The target here is the energy transducer TonB from Comamonadaceae, in a sequence that may be a single domain of the protein. TonB proteins pass energy from the inner membrane to transporters in the outer membrane of bacteria.

Target sequence: MVAAPSAAETPQDYKQDAARHLYAAYAPLVRKGKLEPLLYGVAIVETELDVDGKVLGVQILRPPAAPEVGPWIVRMIQAASPLPAPARMGPGRFTEIWLVERAGTFQLDTLSEGQN

The site is part greasy, part charged. Tyr26, Pro28, Leu29, Trp72 and Met76 offer hydrophobic surface, while Lys32, Arg75 and Arg102 bring positive charge and Glu68 a negative one. A short stretch from Arg102 to Thr105 adds exposed backbone.

The binder is a nanobody of 115 residues, numbered straight along the chain. The structures are computed, and each change in binding is judged by how a structure prediction model rates the interface, not by a laboratory test.

Starting binder: QVQLVESGGALVQPGGSLRLSCAASGFTIKNSLTRWYRQAPGKEREWVAGMFEPVGFLSYEDSVKGRFTISRDDARNTVYLQMNSLKPEDTAVYYCNVRGKDDYWGQGTQVTVSS

Backbone model:
């Protein structure tokens, strides 16, 4: 589903729009409430976008301990392309921390509800 | 009405095989997170396996890796758990979980692995 362009003027505000887009695309996988005490994987991920929000690349800047988690995150971001167009900021990169639970659910740090 | 109905639980000897089924009605399992959990007597319910086909998510708890396979049949709206090389430690009530807009659980099916 194509998202409306982002009105964000700062990277911090854009990350919120991107995170909400990913939550909408993967609603069944979103952990509601606080994360479990022991996460399966934590990754720092950089996403590059063109002016229309098309995902040009996904790079794992800090890999998770569980090796399969990184490839899942990459596929999720690519399949959610395009992200909200960064209309006011233009093409660029942003980072996000992915917090992945063993049973396949996740939260993004930008919208995290905490951890038990 | 929304239902998840598990079936296929049985008494089986160690080393045996069993296939559990979880038939969904009232909603579509396609594009849902589908998982199996189990609960042994006196223990907390634990996650066993899960899949989310649209992005290739497929994962298993370490003790069942290589022995159990989660799958689904979209035409029958059914999730499966193929269990091979069963051990006494696999004895538990097995629960199907399907999460889409809402989170649904079945009532469970008893698997007993015993001589």
């Amino acid at each position: 589903m194509v998202a409306a362009p982002s009105a964000a003027e700062t990277p911090q505000d854009y990350k919120q729009d991107a995170a909400r887009h990913l939550y909408a695309a993967y609603a069944p996988l979103v952990r509601k409430g606080k994360l479990e005490p022991l996460l399966y994987g934590v990754a720092i991920v950089e996403t590059e976008l063109d002016v229309d929000g098309k995902v040009l690349g996904v790079q794992i800047l800090r890999p998770p301990a569980a090796p399969e988690v990184g490839p899942w995150i990459v596929r999720m971001i690519q399949a959610a392309s395009p992200l909200p167009a960064p209309a006011r900021m233009g093409p660029g990169r942003f980072t996000e921390i992915w917090l992945v639970e063993r049973a396949g659910t996740f939260q993004l740090d930008t919208l995290s509800e905490g951890q038990n | 009405q929304v239902q998840l109905v598990e079936s296929g639980g049985a008494l089986v000897q160690p080393g045996g095989s069993l296939r559990l089924s979880c038939a969904a009605s009232g909603f579509t399992i396609k594009n849902s997170l589908t998982r199996w959990y189990r609960q042994a007597p006196g223990k907390e319910r634990e996650w066993v396996a899960g899949m989310f086909e649209p992005v290739g998510f497929l994962s298993y708890e370490d003790s069942v890796k290589g022995r159990f396979t989660i799958s689904r049949d979209d035409a029958r709206n059914t999730v499966y758990l193929q269990m091979n090389s069963l051990k006494p430690e696999d004895t538990a009530v097995y629960y199907c979980n399907v999460r889409g807009k809402d989170d649904y659980w079945g009532q469970g099916t008893q698997v007993t692995v015993s001589s």

In its modelled complex, the first binding loop places Leu33 on the target's Leu29 and Arg35 on Ala103. The second loop covers Tyr26, Pro28, Leu29, Trp72 and Met76, and Arg99 in the third reaches Pro28 and Val30. From the framework, Trp47 packs on Arg102 and Ala103, and Asp62 forms a salt bridge with Arg102.

What happens if two binder residues grow at once, Leu33 to Tyr and Val55 to Trp? In the parent, Leu33 lies against the target's Leu29, while Val55 packs on Tyr26 and Met76 and hydrogen-bonds through its own backbone to Arg75. The modelled interface deteriorates badly. The mutant has no reliable placement, so its new contacts can't be read. Perhaps the added bulk doesn't fit, but the two swaps aren't separated. The parent stays.

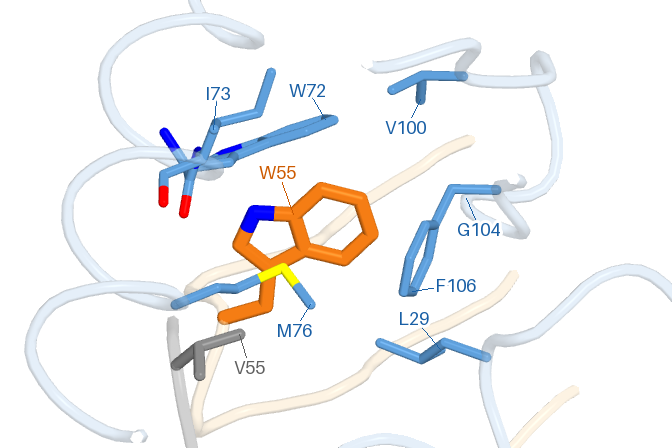
Close-up of Val55 to Trp, old side chain gray and new one orange, with the target's Leu29, Trp72, Ile73, Met76, Val100, Gly104 and Phe106 in blue. Each close-up shows one of several predicted models, with close polar atoms joined by dashes; only those that persist from model to model count as bonds in the text.

Does a charge matter at the binder's Lys101, in the third loop? The swap is Lys101 to Gln, and the old side chain only grazes the target's Lys32. It is predicted to be harmless, with no real change. Gln101 grazes Lys32 just as lightly, which probably explains why so little shifts. The parent is kept.

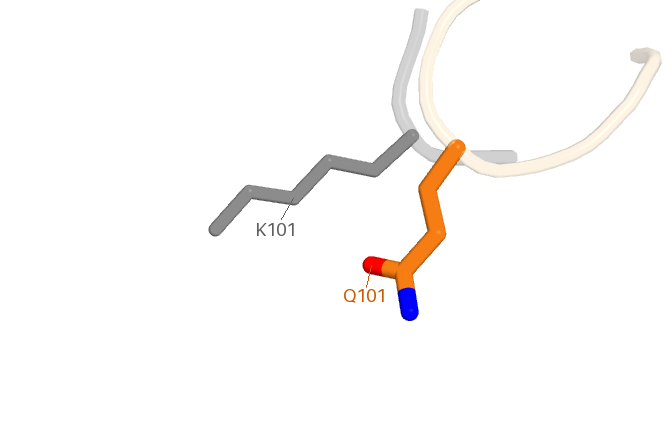
Close-up of Lys101 to Gln, with no target residue near enough to be drawn.

How much does the shape of a greasy side chain count? This mutant takes Leu33 to Ile and, in the second loop, Gly56 to Asp. Leu33 packs on the target's Leu29; Gly56 lightly touches Trp72 and Arg75. The mutant comes out far behind in the prediction, and the model can't place it with confidence. Ile is as greasy as Leu but branches differently, and Asp adds a charge and a side chain where there was none. Either could be at fault, so the parent is unchanged.

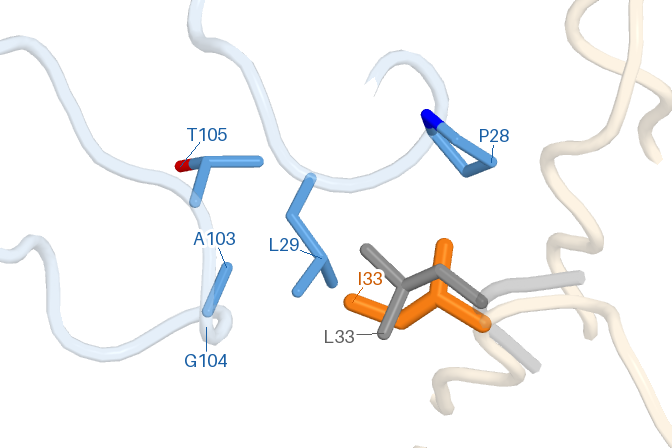
Close-up of Leu33 to Ile, with the target's Pro28, Leu29, Ala103, Gly104 and Thr105.

Could a longer, greasier residue help at the edge of the first loop? Asn31 to Met is the only swap, at a position that brushes the target's Pro28. The modelled interface neither improves nor deteriorates noticeably. Met31 still just brushes Pro28, so the extra length seems to gain no real packing. The parent carries on as it was.

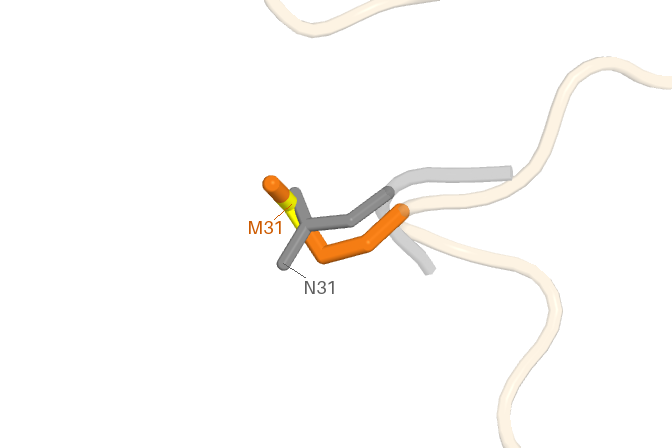
Close-up of Asn31 to Met, with no target residue near enough to be drawn.

What if the second loop gets larger side chains at two places, Val55 to Ile and Phe57 to Trp? Val55 packs on the target's Tyr26 and Met76, with its backbone bonded to Arg75, and Phe57 packs on Trp72 and Gly104. This mutant comes out ahead in the prediction and becomes the new parent, carrying both swaps. Ile55 now packs on Trp72, Arg75 and Met76 and keeps the backbone bond. Trp57 holds Trp72 and Gly104 and adds Ala103, while the binder's unchanged Ser59 gains a hydrogen bond to Arg102. The likely reason is more greasy surface in contact, though the pair can't be split here.

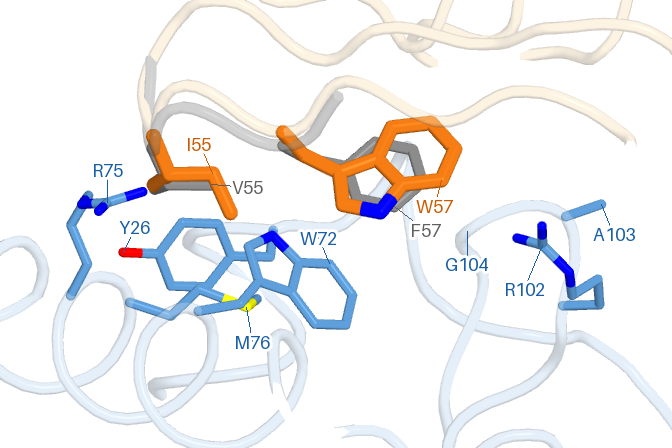
Close-up of Val55 to Ile and Phe57 to Trp, with the target's Tyr26, Trp72, Arg75, Met76, Arg102, Ala103 and Gly104.

Does the second loop need its aromatic ring at position 52? The swaps are Phe52 to Ile and Ser59 to Gly. Phe52 packs on the target's Tyr26, Pro28 and Leu29, and Ser59 hydrogen-bonds to Arg102. Together they are predicted to be very harmful, and the resulting pose is too uncertain to interpret. Ile lacks the ring and Gly has no side chain to bond with, so both losses may contribute. The parent remains.

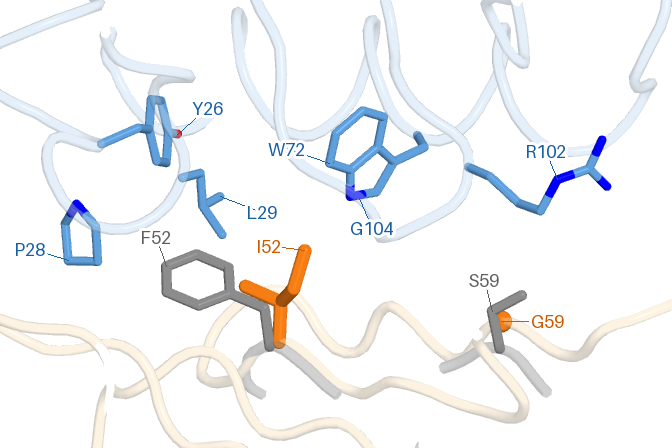
Close-up of Phe52 to Ile and Ser59 to Gly, with the target's Tyr26, Pro28, Leu29, Trp72, Arg102 and Gly104.

Is Lys101 to Gln worth another look when its neighbor changes too, Gly100 to Thr? Gly100 skims the target's Ala27 and Pro28, and Lys101 skims Lys32. The modelled interface improves, and both swaps pass into the new parent. Thr100 touches no more than Gly100 did, but Gln101 now hydrogen-bonds to Lys32 through both side chain and backbone. Arg99 also no longer sits close to that like-charged lysine. Removing a positive charge near Lys32 plausibly helps, yet the same swap alone did nothing in the earlier parent, so the credit belongs to the pair.

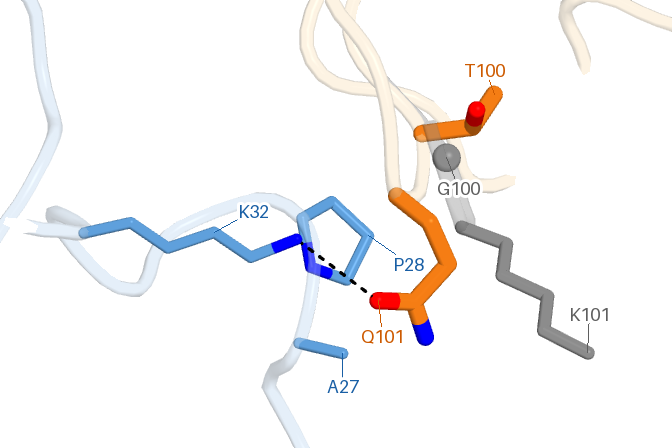
Close-up of Lys101 to Gln and Gly100 to Thr, with the target's Ala27, Pro28 and Lys32.

What does Arg35 contribute? This mutant takes it to Thr and takes Asn31 to Val. Arg35 packs on the target's Ala103 and its side chain hydrogen-bonds to that residue's backbone; Asn31 merely touches Pro28. The prediction falls far behind the parent, which stays. Val31 keeps its faint touch, but Thr35 has no lasting contact with the target. Thr is much shorter than Arg, so the lost reach is a likely cause, though Val31 isn't cleared.

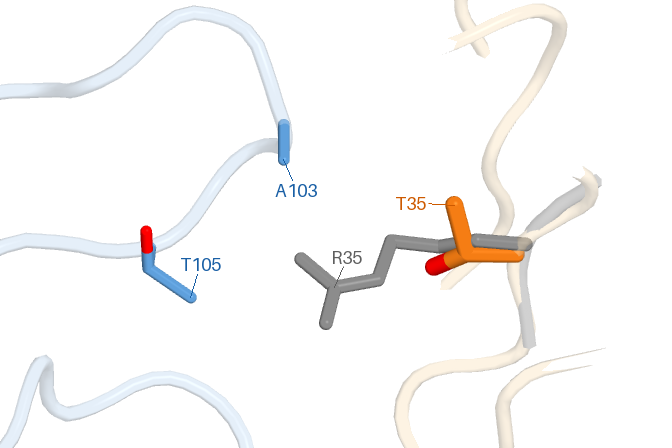
Close-up of Arg35 to Thr, with the target's Ala103 and Thr105.

Can a residue that doesn't steadily touch the target still matter? Thr34 to Leu, in the first loop, is a test of that. The swap is predicted to be helpful, and Leu34 enters the parent. It makes no steady target contact either. The one recorded gain is elsewhere: the binder's Arg99 now packs on Pro28. The contacts don't show how Leu34 would bring that about.

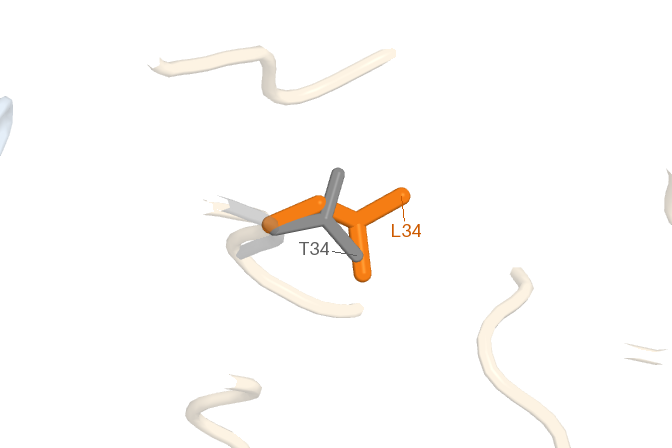
Close-up of Thr34 to Leu, with no target residue near enough to be drawn.

What if the third loop gives up two charged residues, Arg99 to His and Asp102 to Gly? Arg99's side chain hydrogen-bonds to the backbone of the target's Pro28 and Val30 and packs on Pro28 and Thr105. Asp102 forms a salt bridge with Lys32. The modelled interface deteriorates plainly, and the parent holds. His99 keeps the bond to Pro28 and the packing on Thr105 but loses the rest; Gly102 has no steady contact, and Gln101 loses its backbone bond to Lys32. Losing a negative charge beside a lysine probably costs something, but the two swaps can't be weighed separately.

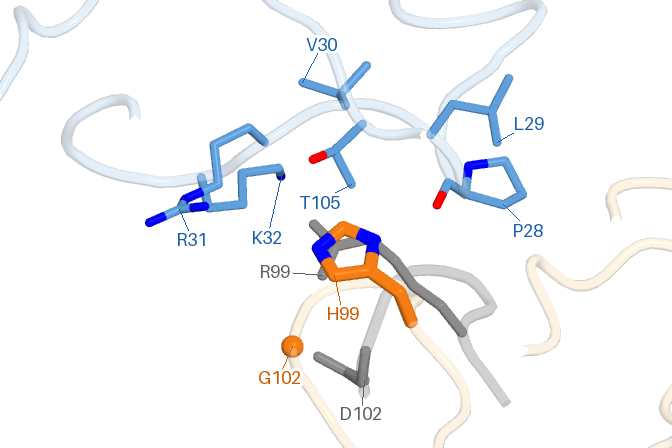
Close-up of Arg99 to His and Asp102 to Gly, with the target's Pro28, Leu29, Val30, Arg31, Lys32 and Thr105.

Would a long but uncharged side chain do at position 35? The mutant pairs Arg35 to Met with Thr100 to Val. Arg35 packs on the target's Ala103 and bonds to its backbone, while Thr100 lightly touches Ala27 and Pro28. The prediction drops far behind, with no dependable pose to examine, and the parent stands. Met has length but can't replace Arg's hydrogen bond, a plausible reason if position 35 is the culprit.

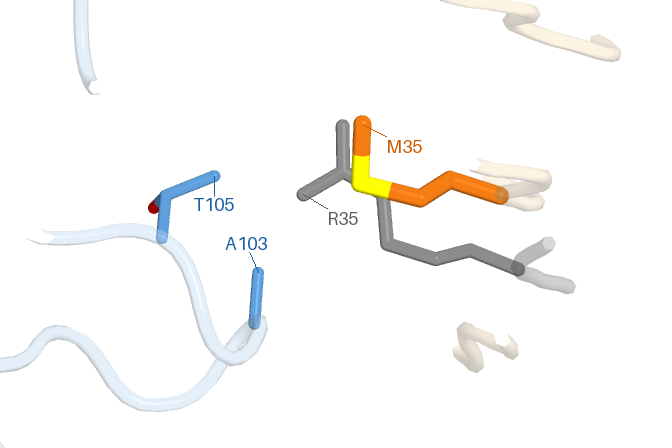
Close-up of Arg35 to Met, with the target's Ala103 and Thr105.

Can smaller rings replace two large ones in the second loop? The swaps are Phe52 to His and Trp57 to Phe. Phe52 packs on the target's Tyr26, Pro28 and Leu29; Trp57 packs on Trp72, Ala103 and Gly104. The pair is predicted to be very harmful, so the parent is retained. Phe57 keeps all three of Trp57's contacts, whereas His52 keeps only Leu29. Leu33 gains Gly104, and Ile55 gains Leu29 but loses Trp72. His is more polar than Phe, which may suit this greasy patch poorly.

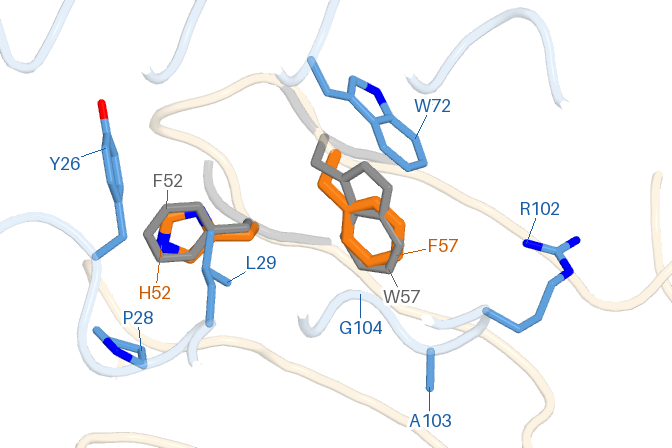
Close-up of Trp57 to Phe and Phe52 to His, with the target's Tyr26, Pro28, Leu29, Trp72, Arg102, Ala103 and Gly104.

How particular are two greasy contacts when Leu33 goes to Gln and Ile55 to Leu? Leu33 sits on the target's Leu29. Ile55 packs on Tyr26, Trp72 and Met76 and holds its backbone bond to Arg75. The mutant ends far behind in the prediction, without a trustworthy pose, and the parent is untouched. Gln puts a polar group where Leu met a greasy partner, a likely problem, but Leu55 may share the blame.

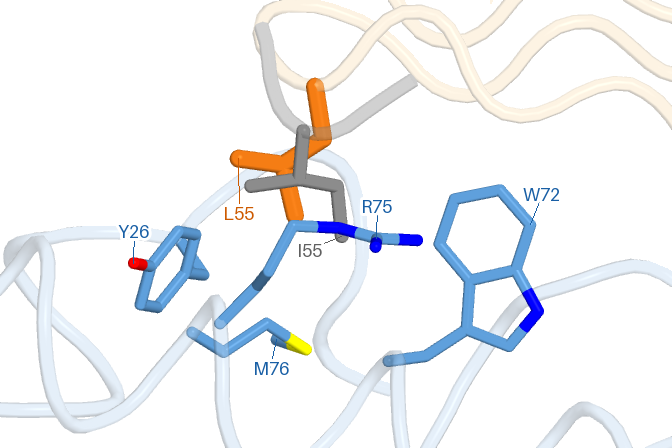
Close-up of Ile55 to Leu, the variant laid onto the earlier design's pose, with the target's Tyr26, Trp72, Arg75 and Met76.

Does position 55 need Ile, or will Val serve? This mutant combines Ile55 to Val with Leu58 to Ile. Ile55 has the contacts just described, and Leu58 only grazes the target's Glu68. The swaps are predicted to be harmless together, with the result about level, and the parent is kept. Val55 still packs on Tyr26 and Met76, trades Trp72 for Arg75, and keeps the backbone bond. Ile58 loses the slight touch on Glu68. Val and Ile are similar in shape and greasiness, which fits the small effect.

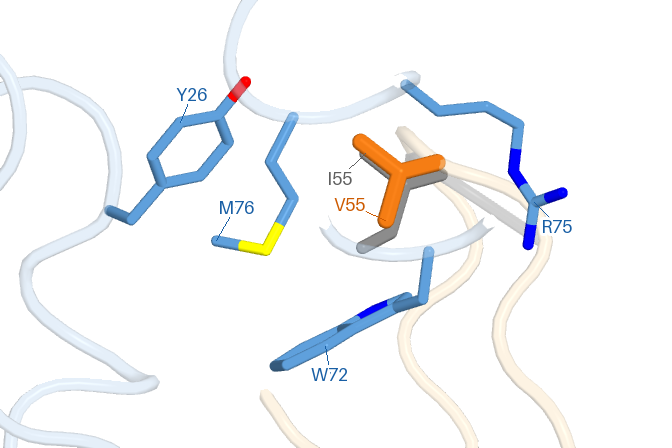
Close-up of Ile55 to Val, with the target's Tyr26, Trp72, Arg75 and Met76.

Is a flexible greasy chain enough at position 57? Here Trp57 goes to Met and Leu33 to Thr. Trp57 packs on the target's Trp72, Ala103 and Gly104, and Leu33 on Leu29. The modelled interface deteriorates severely, and no clear pose emerges. Met lacks an aromatic ring and Thr is smaller and more polar than Leu, so either loss could weigh. The parent is unchanged.

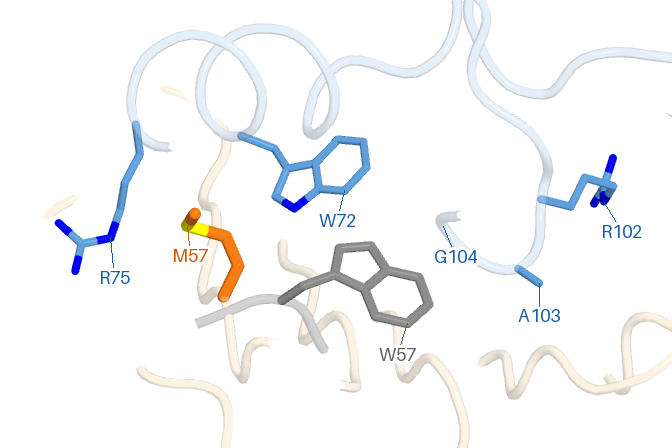
Close-up of Trp57 to Met, with the target's Trp72, Arg75, Arg102, Ala103 and Gly104.

Does Leu33 to Ile fare better with a greasy neighbor, Asn31 to Leu? Leu33 packs on the target's Leu29, and Asn31 barely meets Pro28. The mutant is predicted to be very harmful, and its contacts can't be read with confidence. Ile33 has now appeared in two mutants that fall far behind, which hints that its branching suits the spot badly, though it had a partner both times. The parent stays.

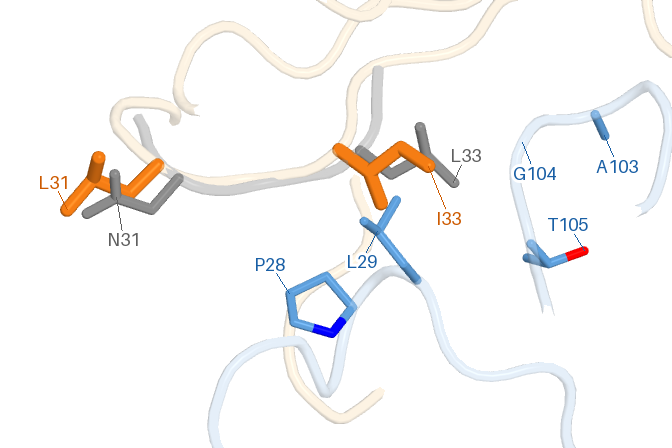
Close-up of Leu33 to Ile and Asn31 to Leu, with the target's Pro28, Leu29, Ala103, Gly104 and Thr105.

The best design overall is therefore the parent that carries Leu34, Ile55, Trp57, Thr100 and Gln101. Its interface is modelled with confidence and is predicted to be far better than the start.

Final binder: QVQLVESGGALVQPGGSLRLSCAASGFTIKNSLLRWYRQAPGKEREWVAGMFEPIGWLSYEDSVKGRFTISRDDARNTVYLQMNSLKPEDTAVYYCNVRTQDDYWGQGTQVTVSS

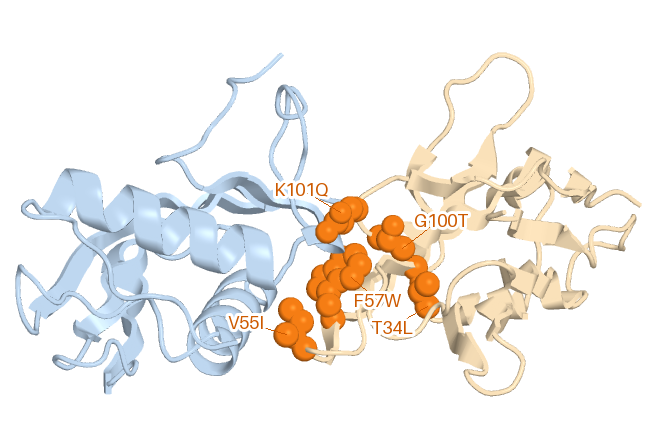
The whole final complex, target pale blue and binder pale orange, with the side chains that differ from the start as orange spheres.

What, then, does this target want from a binder? The predictions favor a greasy core. Leu33 belongs on the target's Leu29: Tyr, Ile, Gln and Thr all fall far behind there, though always alongside another swap. Phe52 covers Tyr26, Pro28 and Leu29, and neither Ile nor His holds up in its place, again only in pairs. At position 55, Val and Ile both serve; Trp and Leu appear only in failing pairs. Trp57 is favored against Trp72, Ala103 and Gly104, with the same caution about partners.

Around that core, the predictions favor polar and charged contacts. Arg35 reaches the backbone of Ala103, and mutants with Thr or Met there do badly. Arg99 reaches the backbone of Pro28 and Val30, Asp102 pairs with Lys32, and Ser59 bonds to Glu68 and Arg102. Near Lys32, Gln101 looks better than another lysine, at least beside Thr100. Position 31 tolerates Met and seems to carry little. Leu34 helps for reasons the contacts leave open.

The things to avoid are polar residues in the greasy core, shortened side chains at Arg35, and the loss of Asp102's negative charge. Even a greasy replacement needs care, because a similar character doesn't guarantee a similar fit.